The target was UPF0235 protein F1189_19000, from Rhodospirillales.

Target sequence: MAEFWRPAAGGVTVAVKVQPKSRRPGLQGRAPSASGERLRIGVSEAAEDGRANRAACATLARALDLPASAVAVVAGATSREKTLHVQGDPDAIGRRLETL

Starting binder: SEKRERSERIVAQIMEILEQFELSEEERERVRRRILAYHGDITKEQLAAIVDEELRRRGFPEEDREGIGKVAIFIANDVFRRMREERRRQ

The predicted pose of the binder on its target:
């Protein structure tokens, strides 16, 4: 079982760490943390009015070839360490996540 | 009935999500009872509101609850879609 994602109702959850105001936006690989392995996501947006959250969801959605509406923050909205939910078939999404 | 079966499938998936967020059996049972009290006539908005109220009691922040609510709505839509597909094969 991959450490940074797991199956969930309606799709999967993905543990991420979001870096706002990143000079290098995009997926930045997986890294261990005190709370477990997380997928790092850089976004150019500031952490204000949900902008970084929307950008992180959109970044993951693009990497998975999904519409932005398929990805939502379900935990940690005010933290850099977040849980995102990805709508869809858990097996298909999981296979895609393992290539990241 | 179709409405009853739909509600039971939705409830099962909602219970799975709530367990993942470590709601107690009592908290989950409150949600189950409220959903089933609609006797299959629950709207997606009503479903999301029931889930939101229980998460609020647990102290979940508003933005996290908004995301979980979207998942609940997706679950309802996905159950409806799958049941339509199953009927077409039969």
């Amino acid at each position: 079982m991959a450490e940074f994602w797991r199956p969930a109702a309606g799709g999967v959850t993905v543990a991420v760490k979001v870096q706002p105001k990143s000079r290098r936006p995009g997926l930045q690989g997986r890294a261990p943390s005190a709370s477990g392995e997380r997928l790092r996501i850089g976004v150019s947006e500031a952490a204000e009015d949900g902008r970084a959250n929307r950008a992180a969801c959109a970044t993951l959605a693009r990497a998975l070839d999904l519409p932005a509406s398929a990805v939502a923050v379900v935990a940690g909205a005010t933290s850099r360490e977040k849980t995102l939910h990805v709508q869809g078939d858990p097996d298909a999404i999981g296979r895609r996540l393992e290539t990241l | 009935s179709e409405k009853r079966e739909r509600s039971e499938r939705i409830v099962a998936q909602i219970m799975e999500i709530l367990e993942q967020f470590e709601l107690s059996e009592e908290e989950r049972e409150r949600v189950r009872r409220r959903i089933l009290a609609y006797h299959g006539d629950i709207t997606k908005e009503q479903l999301a509101a029931i889930v939101d109220e229980e998460l609020r009691r647990r102290g979940f922040p508003e933005e996290d609850r908004e995301g979980i609510g979207k998942v609940a709505i997706f679950i309802a839509n996905d159950v409806f879609r799958r049941m339509r597909e199953e009927r077409r094969r039969q």

Every structure and binding outcome described here was computed, and none was measured.

The first variant was E16->D + G67->Y. Binder E16, on helix 1, rested against target A9, while G67, on helix 4, only grazed the target strand at A72, V73 and V74. The pair was predicted to bind far worse than the starting binder, which remained the working design. No reliable pose emerged. A tyrosine probably could not fit so close to the strand, although this variant did not separate the two mutations.

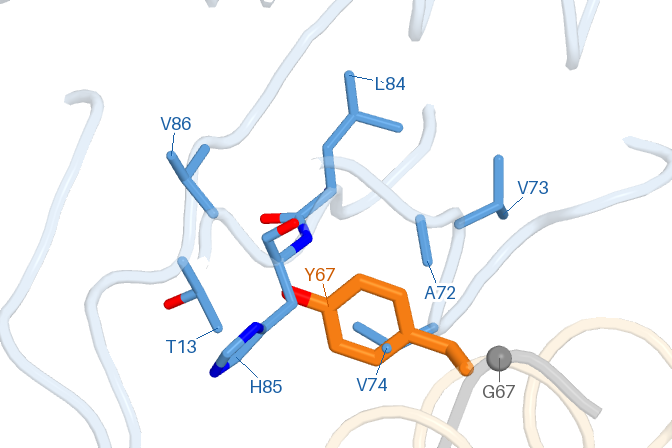
G67->Y laid onto the earlier pose near target A72, V73, V74 and H85, with the old side chain gray, the new one orange and target residues blue. The close-ups each come from a single predicted structure, whose polar contacts are dashed; a bond that most other predictions lack is treated as absent in the text.

G67->M changed only the glycine facing that strand. Predicted binding was far worse, and the binder could not be placed with confidence. Methionine is flexible, but even a chain that can bend aside apparently needed more room than there was.

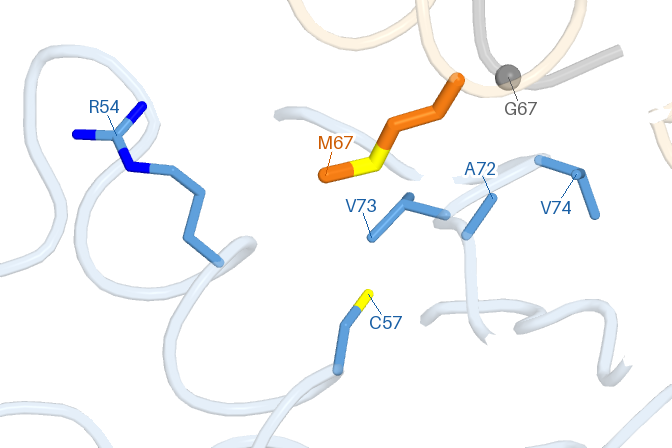
G67->M with target R54, C57, A72, V73 and V74.

G67->V put a shorter, branched side chain opposite target A72 to V74. It too was predicted to bind far worse, with no dependable pose. Valine carries its bulk next to the backbone, where it may have held the helix off the strand.

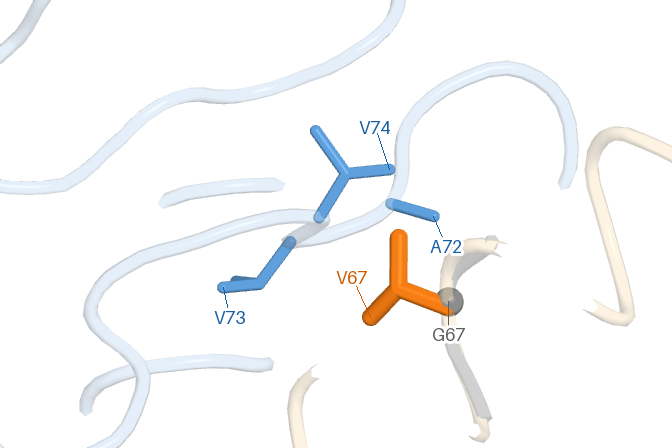
G67->V laid onto the earlier pose beside target A72, V73 and V74.

I17->V + V71->I took a carbon from the binder residue against target A9 and added one to the residue against target H85. The variant was predicted to bind far worse. Both new side chains kept their partners, but binder E16 and I75 lost target A9, and binder D64 lost its hydrogen bond to the backbone of target G76. Small changes in shape seemed to disturb the wider fit, though neither mutation could be singled out.

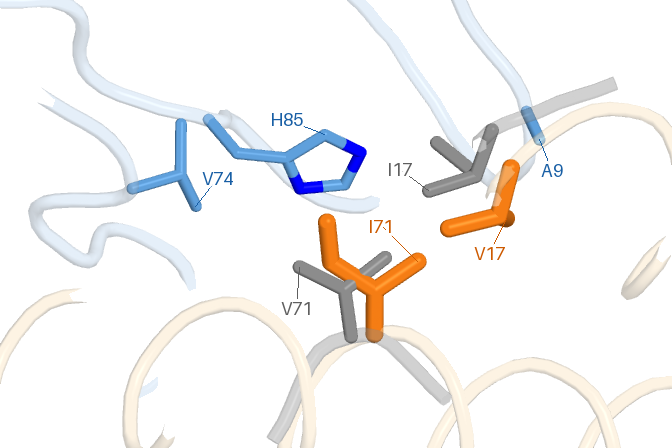
I17->V + V71->I with target A9, V74 and H85.

G67->A added just a methyl group where the glycine skimmed target A72 to V74. Even this was predicted to bind far worse and gave no trustworthy pose. Alanine normally suits a helix better than glycine does, so the likely problem was space at the interface.

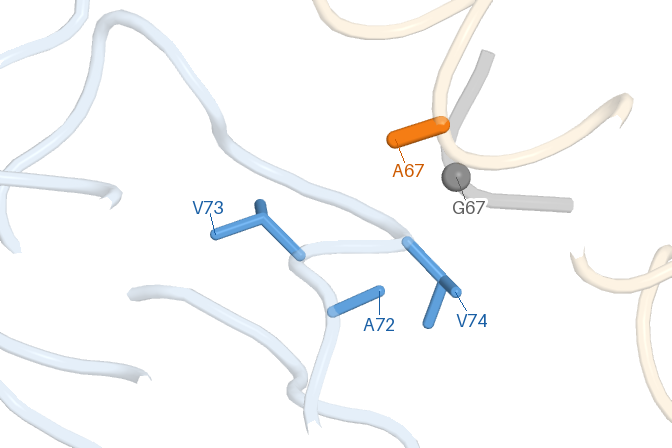
G67->A beside target A72, V73 and V74.

Next came D64->H + I68->P. Binder D64 lay against target V74 and A75 and hydrogen-bonded to the target backbone at G76 and A77, while binder I68 also leaned on target V74. The prediction was for worse binding. Neither new residue held a steady contact, and the binder shifted, bringing its F21 onto target A8 and A9. Losing the carboxylate could have released the target loop, and proline could have distorted helix 4.

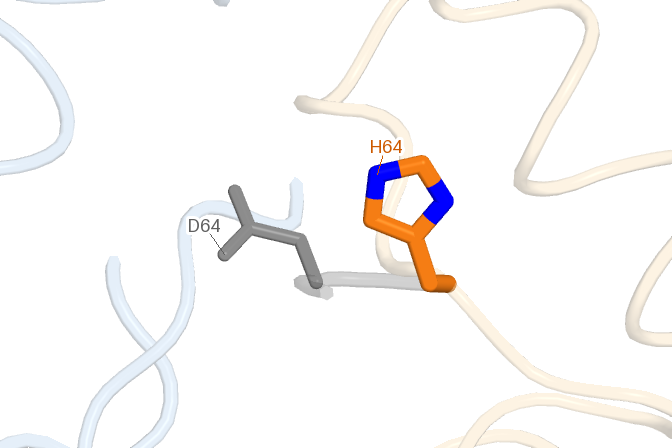
D64->H, with the old binder laid onto the new pose and no target residue near enough to draw.

Q20->G removed the binder side chain that hydrogen-bonded to target T13. This variant was predicted to bind far worse. The glycine backbone bonded to T13 instead, but in a displaced pose where binder E16 and I17 left target A9 and binder E63 left target A77. Binder F21 found new contacts, evidently without making up the loss. The reach of glutamine may have helped set the spacing of helix 1.

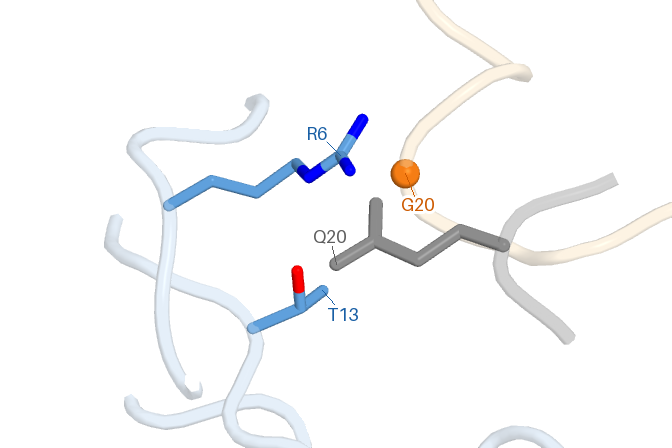
Q20->G near target R6 and T13, with the old binder laid onto the new pose.

I17->Y + D64->S altered a contact with target A9 together with the aspartate that held target V74 to A77. The modelled complex bound worse. Binder Y17 still reached A9, but S64 had no lasting partner, and the pose moved, taking binder E16 and I75 off A9. Serine was plausibly too short to reach the target loop, though the bulky tyrosine may also have contributed.

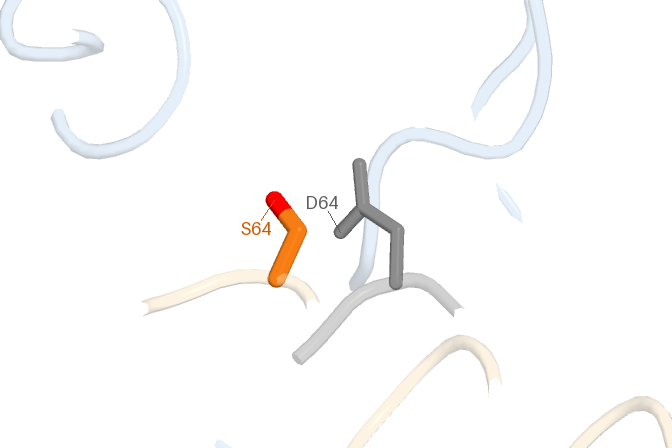
D64->S, with the old binder laid onto the new pose and no target residue near enough to draw.

E16->G + I68->V trimmed binder side chains that touched target A9 and V74, respectively. Together they were predicted to bind worse. Binder V68 still met target V74, whereas G16 made no steady contact. That cast suspicion on the glycine, which can also loosen a helix, without isolating it.

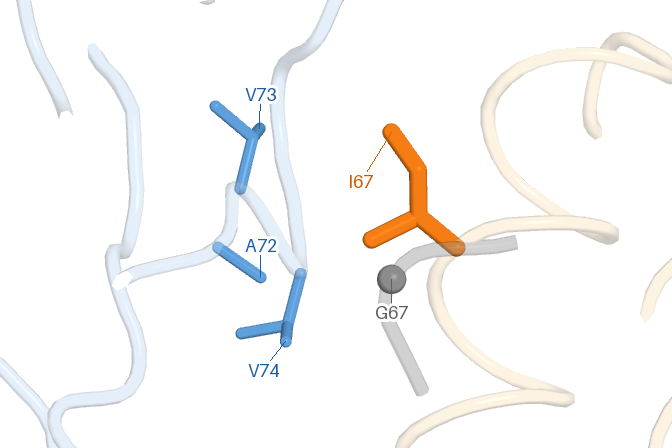
G67->I beside target A72, V73 and V74.



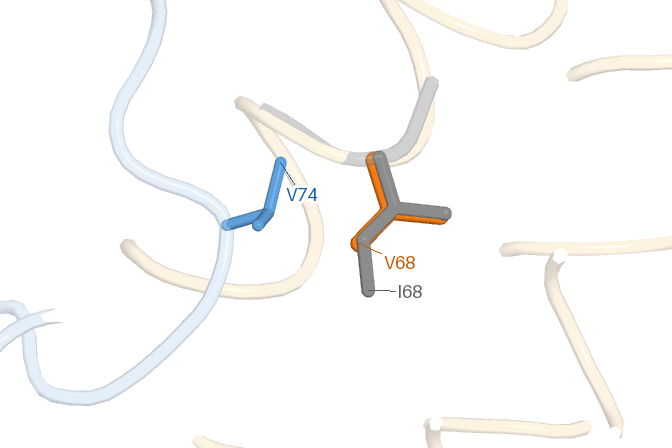
I68->V beside target V74.

E16->I replaced the glutamate against target A9 with a branched hydrophobic residue. It was predicted to bind worse. Isoleucine still touched A9, so the contacts did not explain the loss.

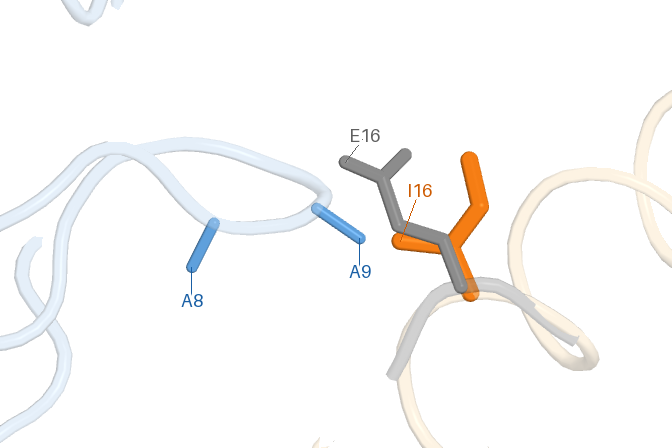
E16->I with target A8 and A9.

F74->Y added a hydroxyl to the binder ring lying against target G10 and Q87. This variant was predicted to bind better and became the working design. Tyrosine kept the same partners, and no new hydrogen bond appeared to account for the gain. A ring with a polar tip may simply have suited a site bordered by glutamine and loop backbone.

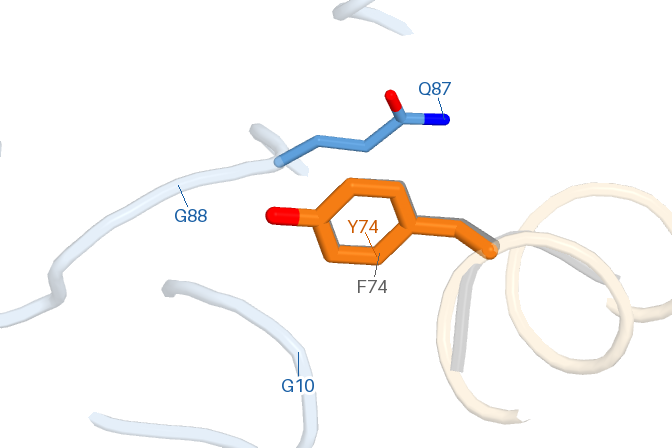
F74->Y with target G10, Q87 and G88.

With binder Y74 carried forward, D64->S alone shortened the residue holding target V74 to A77. Predicted binding was worse. Serine made no steady contact and the binder slid, its I17 leaving target A9 and its E63 leaving target A77, as its F21 gained target A8, A9 and H85. The aspartate therefore appeared to anchor the pose, probably by accepting hydrogen bonds from the loop's backbone amides.

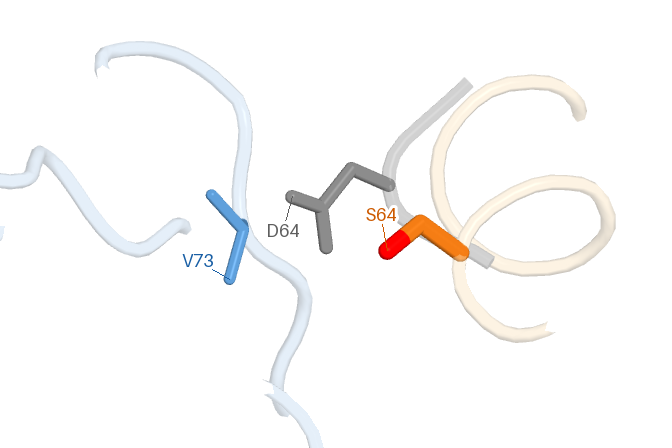
D64->S near target V73, with the old binder laid onto the new pose.

I68->V, on its own, shortened the binder side chain against target V74. It was predicted to bind about as well as the working design and was not kept. Valine only brushed target V73 in a shifted pose. Binder D64 lost target V74, but binder Q20 and F21 gained contacts at target A9, so gains and losses may have roughly cancelled.

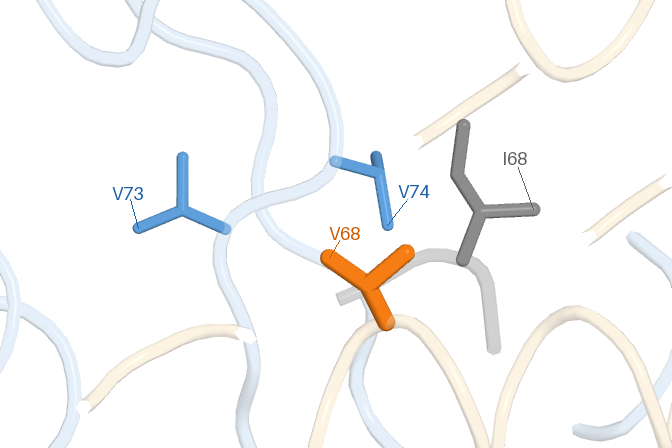
I68->V with target V73 and V74.

D64->M exchanged the aspartate bonded to target G76 and A77 for a longer, nonpolar residue. The result was worse predicted binding. Methionine lay against target V74, A75 and A77 without the backbone hydrogen bonds, and binder E63 traded target A77 for N53. Packing alone apparently could not replace the carboxylate.

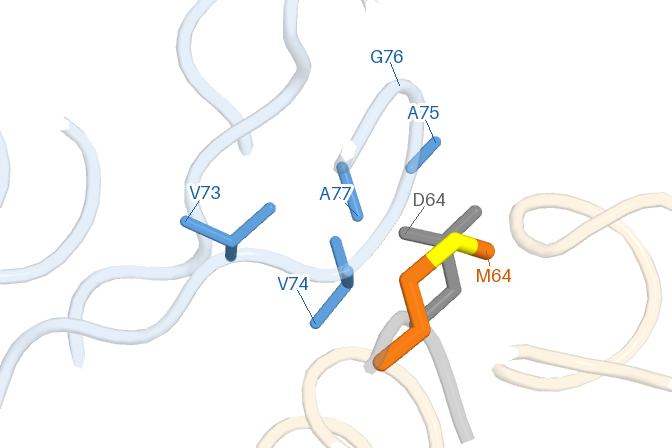
D64->M with the target stretch from V73 to A77.

F21->W enlarged the binder ring that touched target V74. It was predicted to bind far worse, and no convincing pose was found. The indole was perhaps too large for the space between helix 1 and the target.

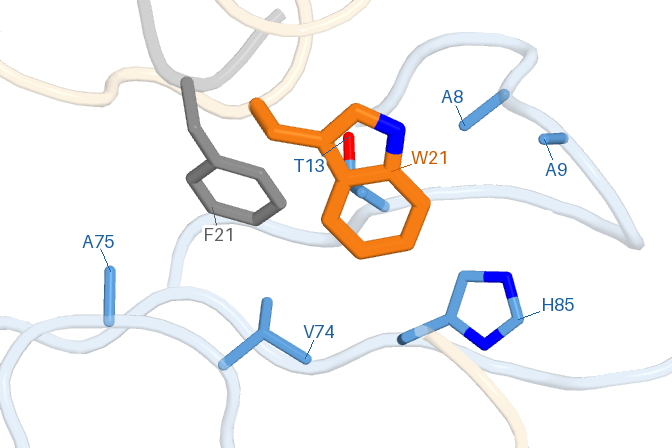
F21->W with target A8, A9, T13, V74, A75 and H85.

D64->S + I68->V shortened two binder residues resting on target V74, the first of which also bonded to the adjoining loop. The combination was predicted to bind far worse, a larger loss than with either mutation alone. In the shifted pose, binder S64 had no steady partner and V68 only skimmed target A72 and V73. The full isoleucine may have mattered more once the aspartate was gone.

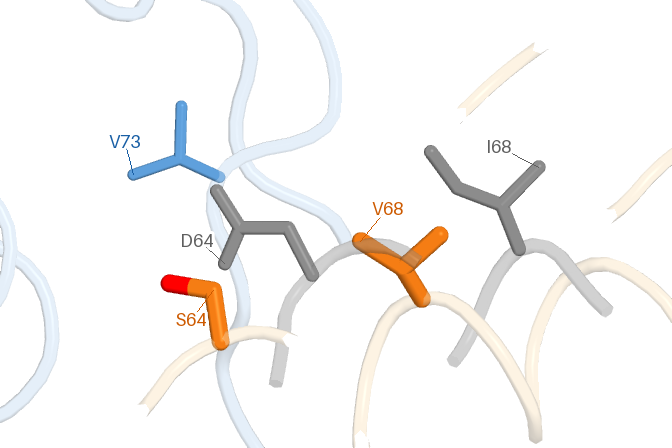
D64->S + I68->V near target V73, with the old binder laid onto the new pose.

F21->I + F80->H replaced one binder phenylalanine against target V74 and another that had no steady target contact. The variant was predicted to bind better, and both mutations joined the working design. Binder I21 touched V74 only lightly, and H80 made no steady contact. Elsewhere, binder Q13 gained target A9, binder E16 hydrogen-bonded to the A9 backbone, and binder P61 reached target T78. A smaller residue at 21 may have let the binder settle closer, but an indirect effect of H80 could not be excluded.

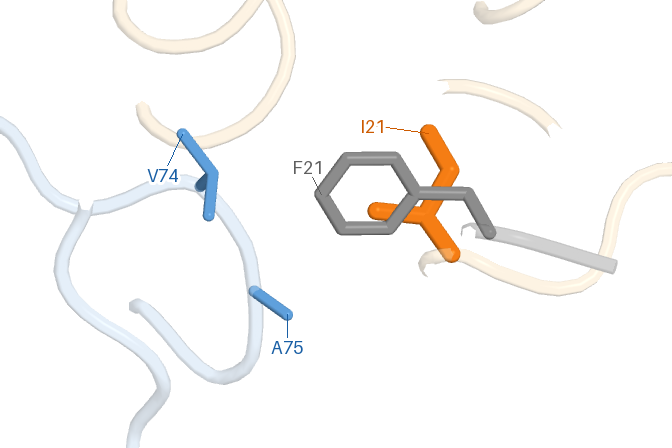
F21->I with target V74 and A75.

E16->D shortened the binder glutamate that now both touched target A9 and bonded to its backbone. It was predicted to bind better and was kept. Aspartate made the same contacts, so these did not explain the gain, although a shorter chain might hold the bond at less cost in flexibility. The result also suggested that G67->Y had caused the loss in the first variant, albeit in a different background.

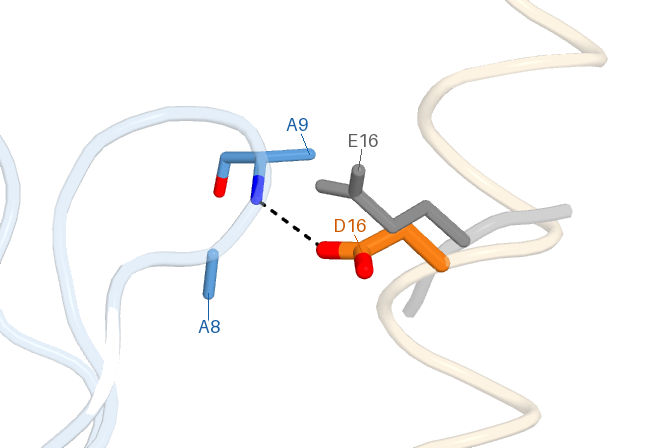
E16->D with target A8 and A9.

The best design overall carried E16->D + F21->I + F74->Y + F80->H. It had a confidently modelled interface and was predicted to bind far better than the starting binder.

Final binder: SEKRERSERIVAQIMDILEQIELSEEERERVRRRILAYHGDITKEQLAAIVDEELRRRGFPEEDREGIGKVAIYIANDVHRRMREERRRQ

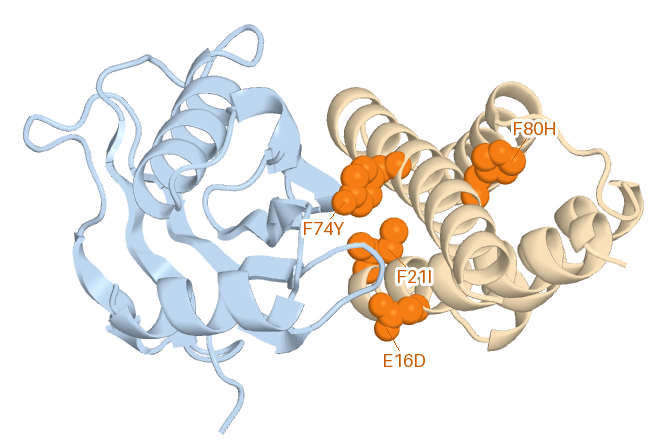
The whole final complex, with the target pale blue, the binder pale orange and the side chains that differ from the start as orange spheres.

The predictions favored a binder that laid helix 4 close along target A72 to V74 and held the nearby loops by their backbone. That called for glycine at binder position 67, where every replacement tried was predicted to bind far worse, and aspartate at 64 to bond to target G76 and A77. On helix 1, they favored aspartate at 16 for the backbone of target A9, with binder Q13, I17 and, from helix 4, I75 gathered around the same alanine. Glutamine at 20 reached target T13 and the backbone of target P7.

Around these anchors, the favored design placed moderate hydrophobic residues, binder I21 and I68 on target V74 and binder V71 on target H85, although I21 was only ever tested together with H80. Tyrosine at binder 74 was preferred to phenylalanine beside target G10 and Q87. The predictions argued against any side chain at binder 67, tryptophan at 21, glycine at 20, isoleucine at 16, the paired exchange at 17 and 71, and giving up the carboxylate at 64, especially with a shorter residue at 68.